# Mutating an antibody Fv against an Arm DNA-binding domain-containing protein

The starting design was an antibody Fv modelled against an Arm DNA-binding domain-containing protein from Pseudomonadota, lying across a helix and the neighbouring strands. All structures and binding changes were computed, and none was measured.

Target: MLTDKACRQAKGVEKPYKLSDARGLYLYVTPTGFRSWRWKYRFAGKEKRLTFGPYPDITLAKAREQRDDAA

Starting design: VH: EVKLVESGGGLVAPGGSLKLSCAASGFTVNDYPMSWVRQTPEKRLEWVAYILAYINVAYYPDTVKGRFTISRDNAKNTLYLQMSSLKSEDTAIYYCIRRRRSGIYWGQGTTLTVSS VL: DVLMTQTPLSLPVSLGDQASISCRSSQTVLNENFGYMIEWYLQKPGQSPKLLIYRVSNRASGVPDRFSGSGSGTDFTLKISRVEAEDLGVYYCFQKSVESYTFGGGTKLEIK

Residues were numbered sequentially along each chain, not by an antibody scheme. Heavy-chain Arg100 formed salt bridges with Glu65 and Asp69 on the target helix, while CDR-H2 covered target Leu50, Phe52 and Ala70. Light-chain Phe34 sat among target Arg23, Arg67, Asp68 and Ala71, and CDR-L3 met target Trp39, Tyr41, Phe43 and Lys48.

## Trial 1: heavy-chain V57I

Heavy-chain V57I made no appreciable difference to predicted complex formation. In CDR-H2, valine had rested on target Leu50, whereas the larger isoleucine only grazed target Thr51. Heavy-chain Leu52 gained contact with target Phe52, possibly offsetting that loss. The mutation was not kept.

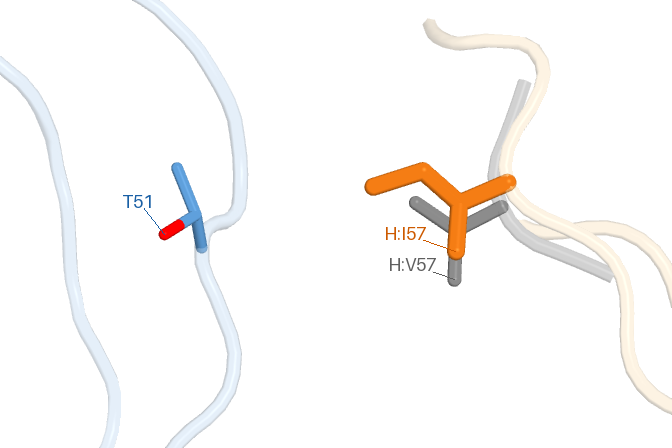
Heavy-chain V57I near target Thr51, the old binder overlaid on the new pose, with the old side chain gray, the new one orange and the target blue. Each close-up shows one of several predicted models, with close polar atoms joined by dashes; a bond that most other predictions lack is treated as absent in the text.

## Trial 2: heavy-chain P33D

The computed binding change for heavy-chain P33D was a large decrease. The CDR-H1 proline had lain against target Asp69, and the variant could not be placed reliably. Repulsion between neighbouring carboxylates was a plausible cause. Proline stayed.

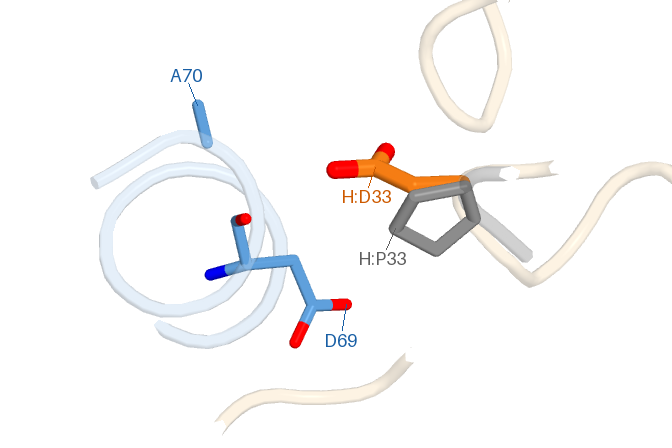
Heavy-chain P33D with target Asp69 and Ala70.

## Trial 3: heavy-chain Y54W / light-chain F34D

Judged against the parent sequence, heavy-chain Y54W / light-chain F34D greatly diminished predicted binding. The CDR-H2 tyrosine had touched target Lys62 and Gln66, and the CDR-L1 phenylalanine had bridged target Arg23 and the helix end. No dependable pose emerged. Tryptophan may have been too bulky, or aspartate unwelcome beside target Asp68. Both were discarded.

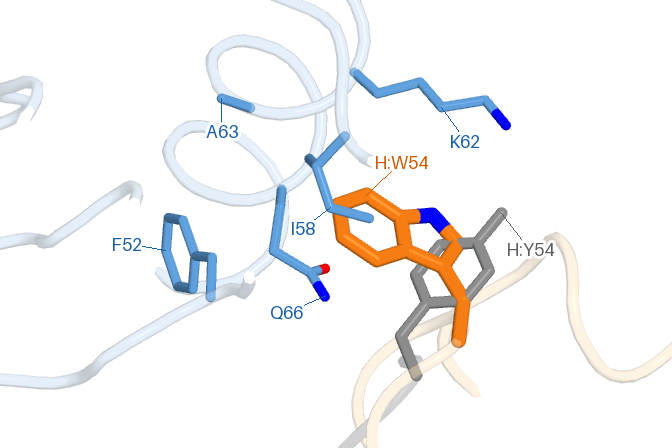
Heavy-chain Y54W with target Phe52, Ile58, Lys62, Ala63 and Gln66.

## Trial 4: light-chain V98K

Light-chain V98K was evaluated and badly hurt modelled binding. The CDR-L3 valine had nestled against target Trp39 and Tyr41. The variant's placement was uncertain, but burying a charged amine against those rings would probably carry a desolvation cost. Valine was retained.

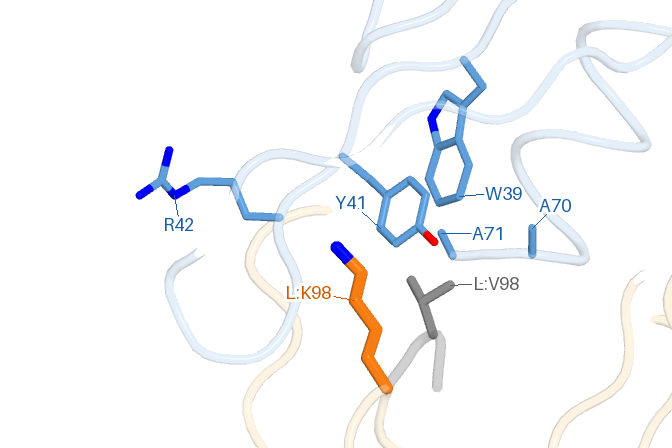
Light-chain V98K with target Trp39, Tyr41, Arg42, Ala70 and Ala71.

## Trial 5: heavy-chain A53L

With heavy-chain A53L included, the binder was expected to fall far below the parent sequence. The CDR-H2 alanine had only brushed target Gln66, and leucine gave no trustworthy pose. Light contact did not necessarily mean spare room, and the branched side chain may have crowded the helix. Alanine stayed.

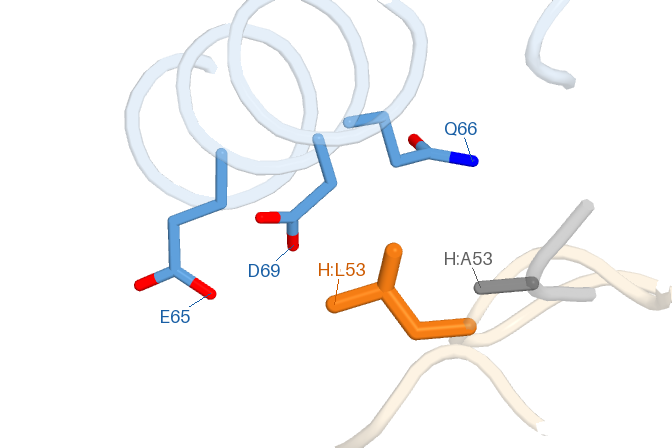
Heavy-chain A53L with target Glu65, Gln66 and Asp69.

## Trial 6: heavy-chain V57S / light-chain E99D/S100R

Heavy-chain V57S / light-chain E99D/S100R brought a large loss in predicted complex formation. The valine had covered target Leu50. In CDR-L3, glutamate had hydrogen-bonded to target Tyr41 and paired with target Lys48, while serine adjoined target Phe43. Lost hydrophobic surface, shorter acidic reach or added bulk could each have mattered, but the complex was too uncertain to tell. None was kept.

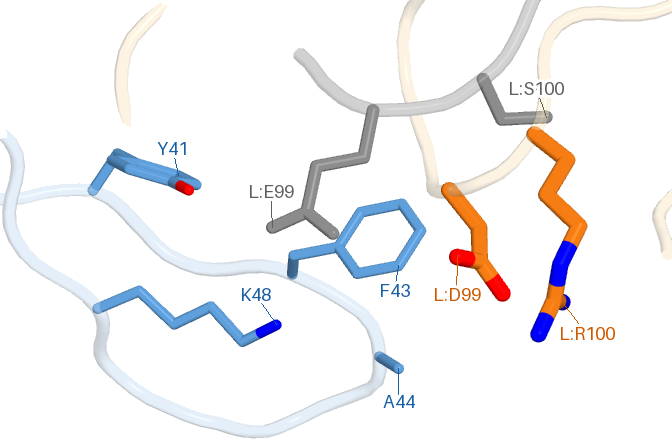
Light-chain E99D/S100R overlaid on the earlier pose, with target Tyr41, Phe43, Ala44 and Lys48.

## Trial 7: heavy-chain Y50F/Y54G / light-chain S97T

The computed binding change for heavy-chain Y50F/Y54G / light-chain S97T was negligible. Phenylalanine lost the tyrosine's hydrogen bond to the target Asp69 backbone, and glycine gave up target Lys62 and Gln66. Threonine, like serine, skimmed target Phe43. The lost contacts seemed dispensable, although a new one between heavy-chain Leu52 and target Asp69 may have compensated. The parent sequence stood.

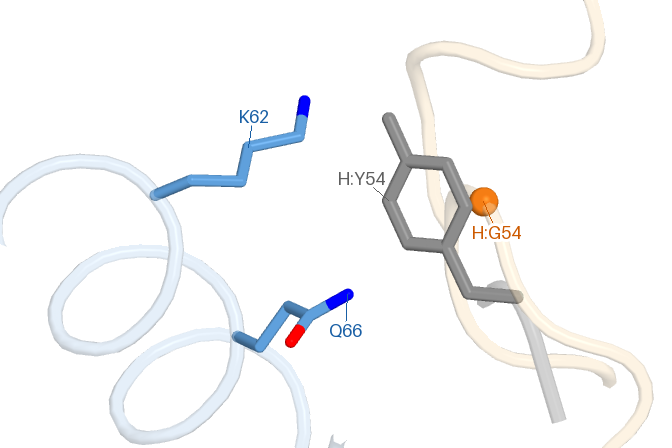
Heavy-chain Y54G with target Lys62 and Gln66.

## Trial 8: heavy-chain R100H / light-chain E32Q

Relative to the parent sequence, heavy-chain R100H / light-chain E32Q diminished predicted binding. The CDR-H3 arginine's salt bridges to target Glu65 and Asp69 disappeared, leaving the shorter, mostly neutral histidine in faint contact with the latter. Light-chain residue 32 scarcely reached target Arg42 in either form, making histidine the likelier cause, though it was not isolated. Both were dropped.

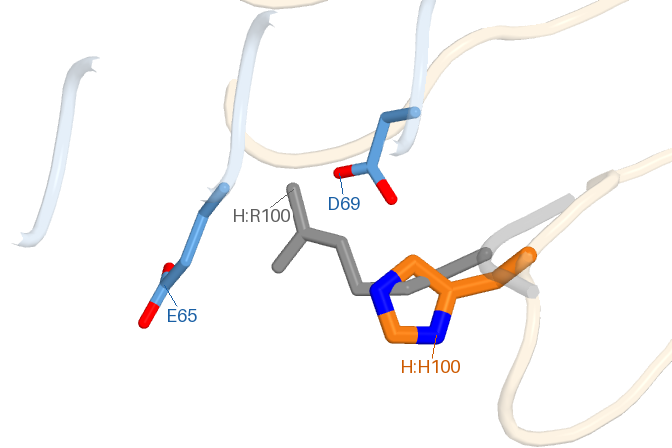
Heavy-chain R100H with target Glu65 and Asp69.

## Trial 9: light-chain N33K/Y101R

On evaluation, light-chain N33K/Y101R helped modelled binding. In CDR-L1, lysine kept asparagine's contact with target Arg23 and added a backbone hydrogen bond to it. In CDR-L3, arginine lightly touched target Ala70 and Ala71, where tyrosine had made no consistent contact.

The pose shifted: light-chain Val98 reached target Phe43 and light-chain Glu99 bonded to the target Ala44 backbone, while light-chain Lys96 lost its bond to target Asp69. The benefit may have come from this resettling. Both mutations entered the parent sequence.

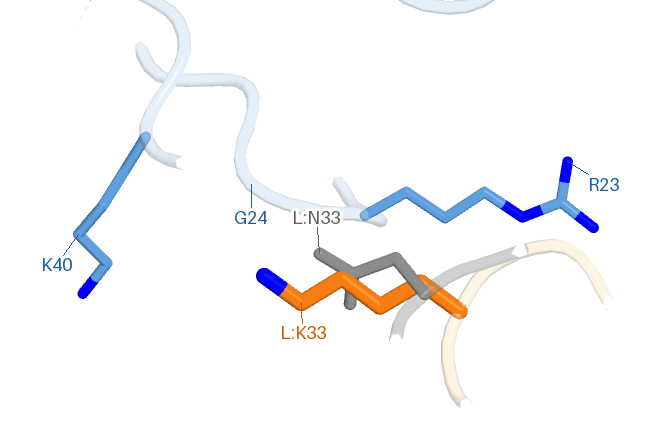
Light-chain N33K with target Arg23, Gly24 and Lys40.

## Trial 10: heavy-chain R100K

Carrying heavy-chain R100K, the binder was predicted to underperform the parent sequence by a wide margin. Lysine preserved the salt bridges to target Glu65 and Asp69, so local contacts did not explain the drop, although CDR-L3 lost its recent gains at target Phe43 and Ala44. Together with the histidine variant, this suggested that arginine's reach and flat guanidinium group mattered beyond charge. Arginine stayed.

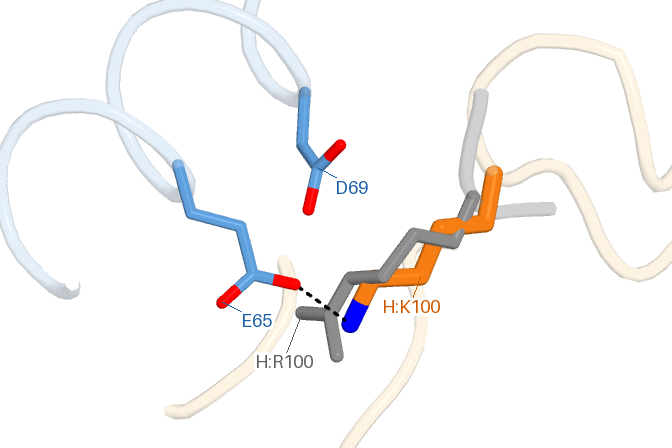
Heavy-chain R100K with target Glu65 and Asp69.

## Trial 11: light-chain F34S

Light-chain F34S produced a loss in predicted complex formation. Phenylalanine had fitted among target Arg23, Arg67, Asp68 and Ala71, whereas serine only grazed the last. Light-chain Lys33 also lost its backbone bond to target Arg23. As with aspartate earlier, a small polar group probably could not replace the ring's broad surface. The mutation was discarded.

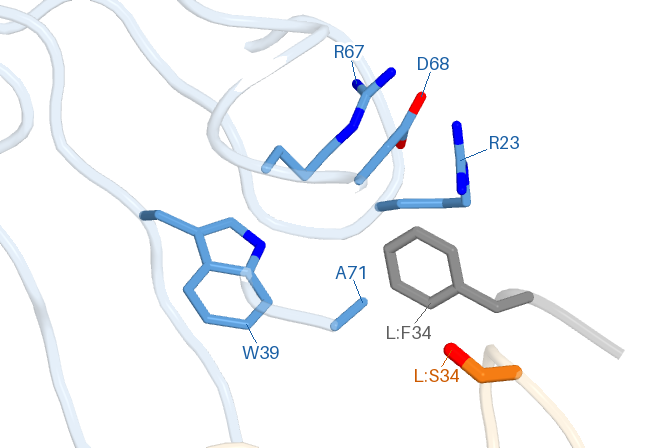
Light-chain F34S with target Arg23, Trp39, Arg67, Asp68 and Ala71.

## Trial 12: light-chain S97D

The computed binding change for light-chain S97D was an increase. The CDR-L3 serine had hardly reached target Ala71. Aspartate lay against target Tyr41 and Phe43, hydrogen-bonded to that tyrosine and formed a salt bridge with target Lys48, a pairing unavailable to serine or the earlier threonine.

The pose moved as well. Heavy-chain Ala53 gained a backbone hydrogen bond to target Gln66 and heavy-chain Tyr54 reached target Ile58 and Glu65, while CDR-H2 lost contacts with target Leu50, Asp69 and Ala70. The mutation was carried forward.

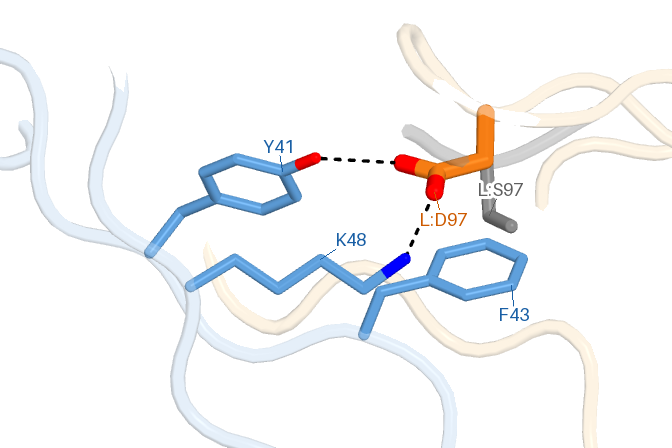
Light-chain S97D with target Tyr41, Phe43 and Lys48, the old binder overlaid on the new pose.

## Trial 13: heavy-chain L52V / light-chain E32F

Against the parent sequence, heavy-chain L52V / light-chain E32F sharply diminished predicted binding. Leucine had met target Phe52, but the shorter valine met target Gln66 instead. In CDR-L1, phenylalanine kept glutamate's packing and backbone hydrogen bond with target Arg42 but lost the salt bridge. Either loss could have been responsible, and neither mutation was kept.

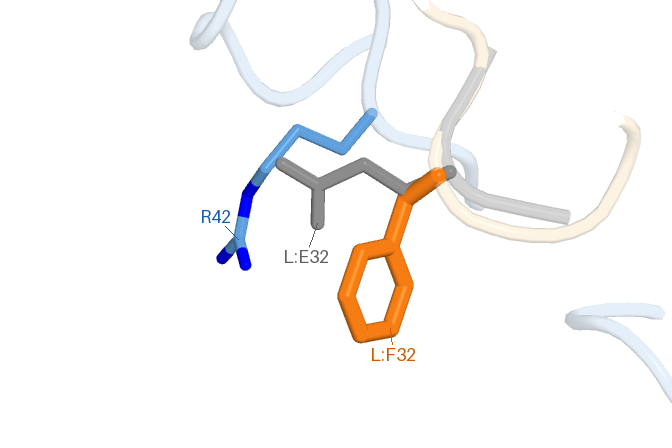
Light-chain E32F with target Arg42.

## Trial 14: heavy-chain I55K / light-chain E99D

When evaluated, heavy-chain I55K / light-chain E99D severely hurt modelled binding. The CDR-H2 isoleucine had covered target Phe52 and Ile58, and lysine left that hydrophobic patch for target Pro54. Aspartate retained glutamate's salt bridge to target Lys48 but no longer reached target Leu50. Reduced nonpolar contact at either site was a reasonable explanation. Both were discarded.

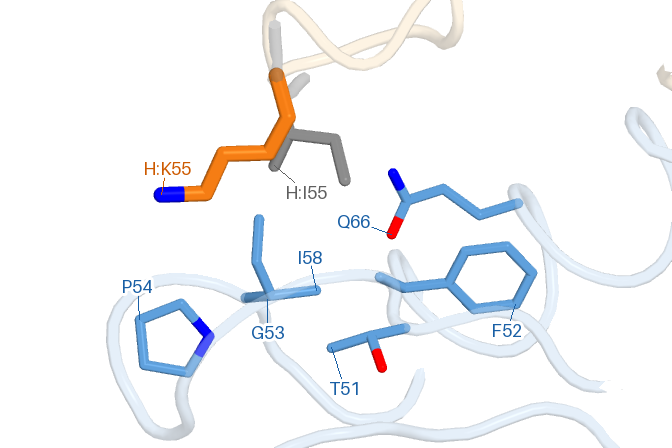
Heavy-chain I55K with target Thr51, Phe52, Gly53, Pro54, Ile58 and Gln66.

## Trial 15: heavy-chain L52F / light-chain V29L

With heavy-chain L52F / light-chain V29L, the binder was expected to track the parent sequence closely. In a shifted pose, phenylalanine extended leucine's contact with target Phe52 to target Leu50 and Ala70. The new CDR-L1 leucine, however, lost valine's contact with target Phe43, and its neighbours left target Ala44. Gains and losses may have cancelled. The parent sequence was unchanged.

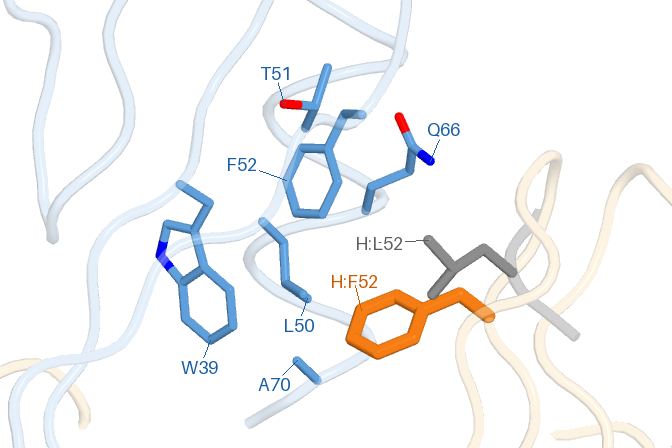
Heavy-chain L52F with target Trp39, Leu50, Thr51, Phe52, Gln66 and Ala70.

## Trial 16: heavy-chain P33L/L52F / light-chain K33D

Heavy-chain P33L/L52F / light-chain K33D gave a gain in predicted complex formation. Leucine kept proline's contact with target Asp69 and added target Ala70. Phenylalanine reached beyond target Phe52 to target Trp39, Leu50 and Ala70. Aspartate gave up lysine's contact with target Tyr41 but stayed against target Arg23, making a backbone hydrogen bond to it.

As the pose shifted, heavy-chain Tyr50, Val57 and Tyr59 engaged target Ala70, Leu50 and Tyr41, respectively. Fuller hydrophobic packing and a more compatible charge near target Arg23 were plausible contributors, but no mutation could be credited alone. All three were kept.

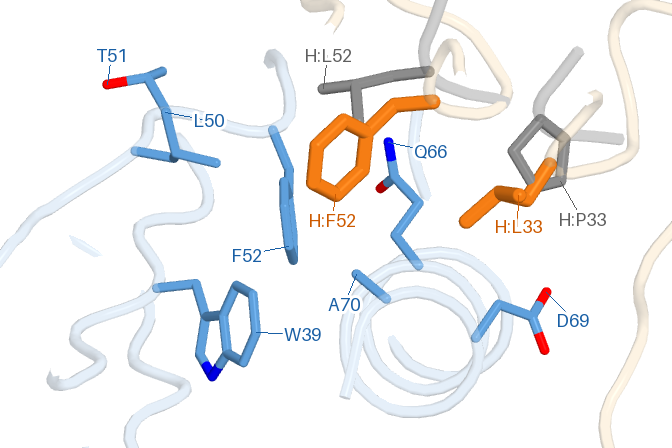
Heavy-chain P33L/L52F with target Trp39, Leu50, Thr51, Phe52, Gln66, Asp69 and Ala70.

## The resulting design

The best design came from trial 16, with a confidently modelled interface and far better predicted binding than the start. Its net mutations were heavy-chain P33L/L52F and light-chain N33D/S97D/Y101R.

Final design: VH: EVKLVESGGGLVAPGGSLKLSCAASGFTVNDYLMSWVRQTPEKRLEWVAYIFAYINVAYYPDTVKGRFTISRDNAKNTLYLQMSSLKSEDTAIYYCIRRRRSGIYWGQGTTLTVSS VL: DVLMTQTPLSLPVSLGDQASISCRSSQTVLNEDFGYMIEWYLQKPGQSPKLLIYRVSNRASGVPDRFSGSGSGTDFTLKISRVEAEDLGVYYCFQKDVESRTFGGGTKLEIK

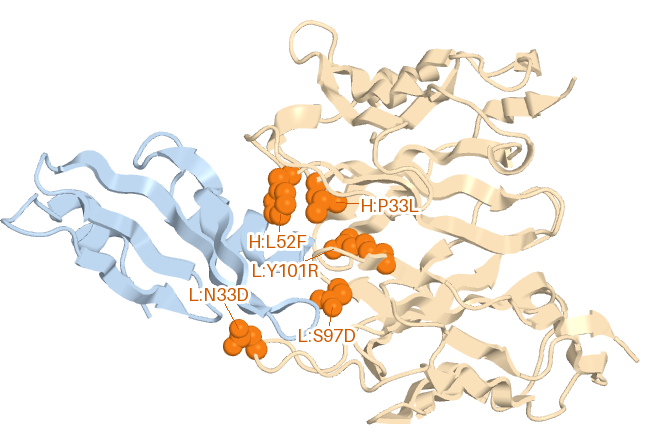
The whole final complex, with the target pale blue, the binder pale orange and side chains that differ from the start as orange spheres.

## What this target wants from a binder

At the target's acidic helix, the predictions favored arginine at heavy-chain 100, facing target Glu65 and Asp69. Heavy-chain Arg101 also paired with target Asp68 in the final model. Between target Arg23 and the helix end, they favored the aromatic ring of light-chain Phe34.

Around target Trp39, Leu50, Phe52 and Ala70, they favored nonpolar side chains: heavy-chain Leu33, Phe52 and Ile55 in combination, and light-chain Val98. Near target Tyr41, Phe43 and Lys48, they favored an acidic CDR-L3 with Asp97 and Glu99, the latter holding the salt bridge in the final pose.

The clearest things to avoid were aspartate at heavy-chain 33, bulk at heavy-chain 53, lysine at heavy-chain 100 or light-chain 98, and a small polar residue at light-chain 34. Shortening heavy-chain 52 or light-chain 99, or placing a charge at heavy-chain 55, was also disfavored in the predictions, though each was tested only alongside other mutations.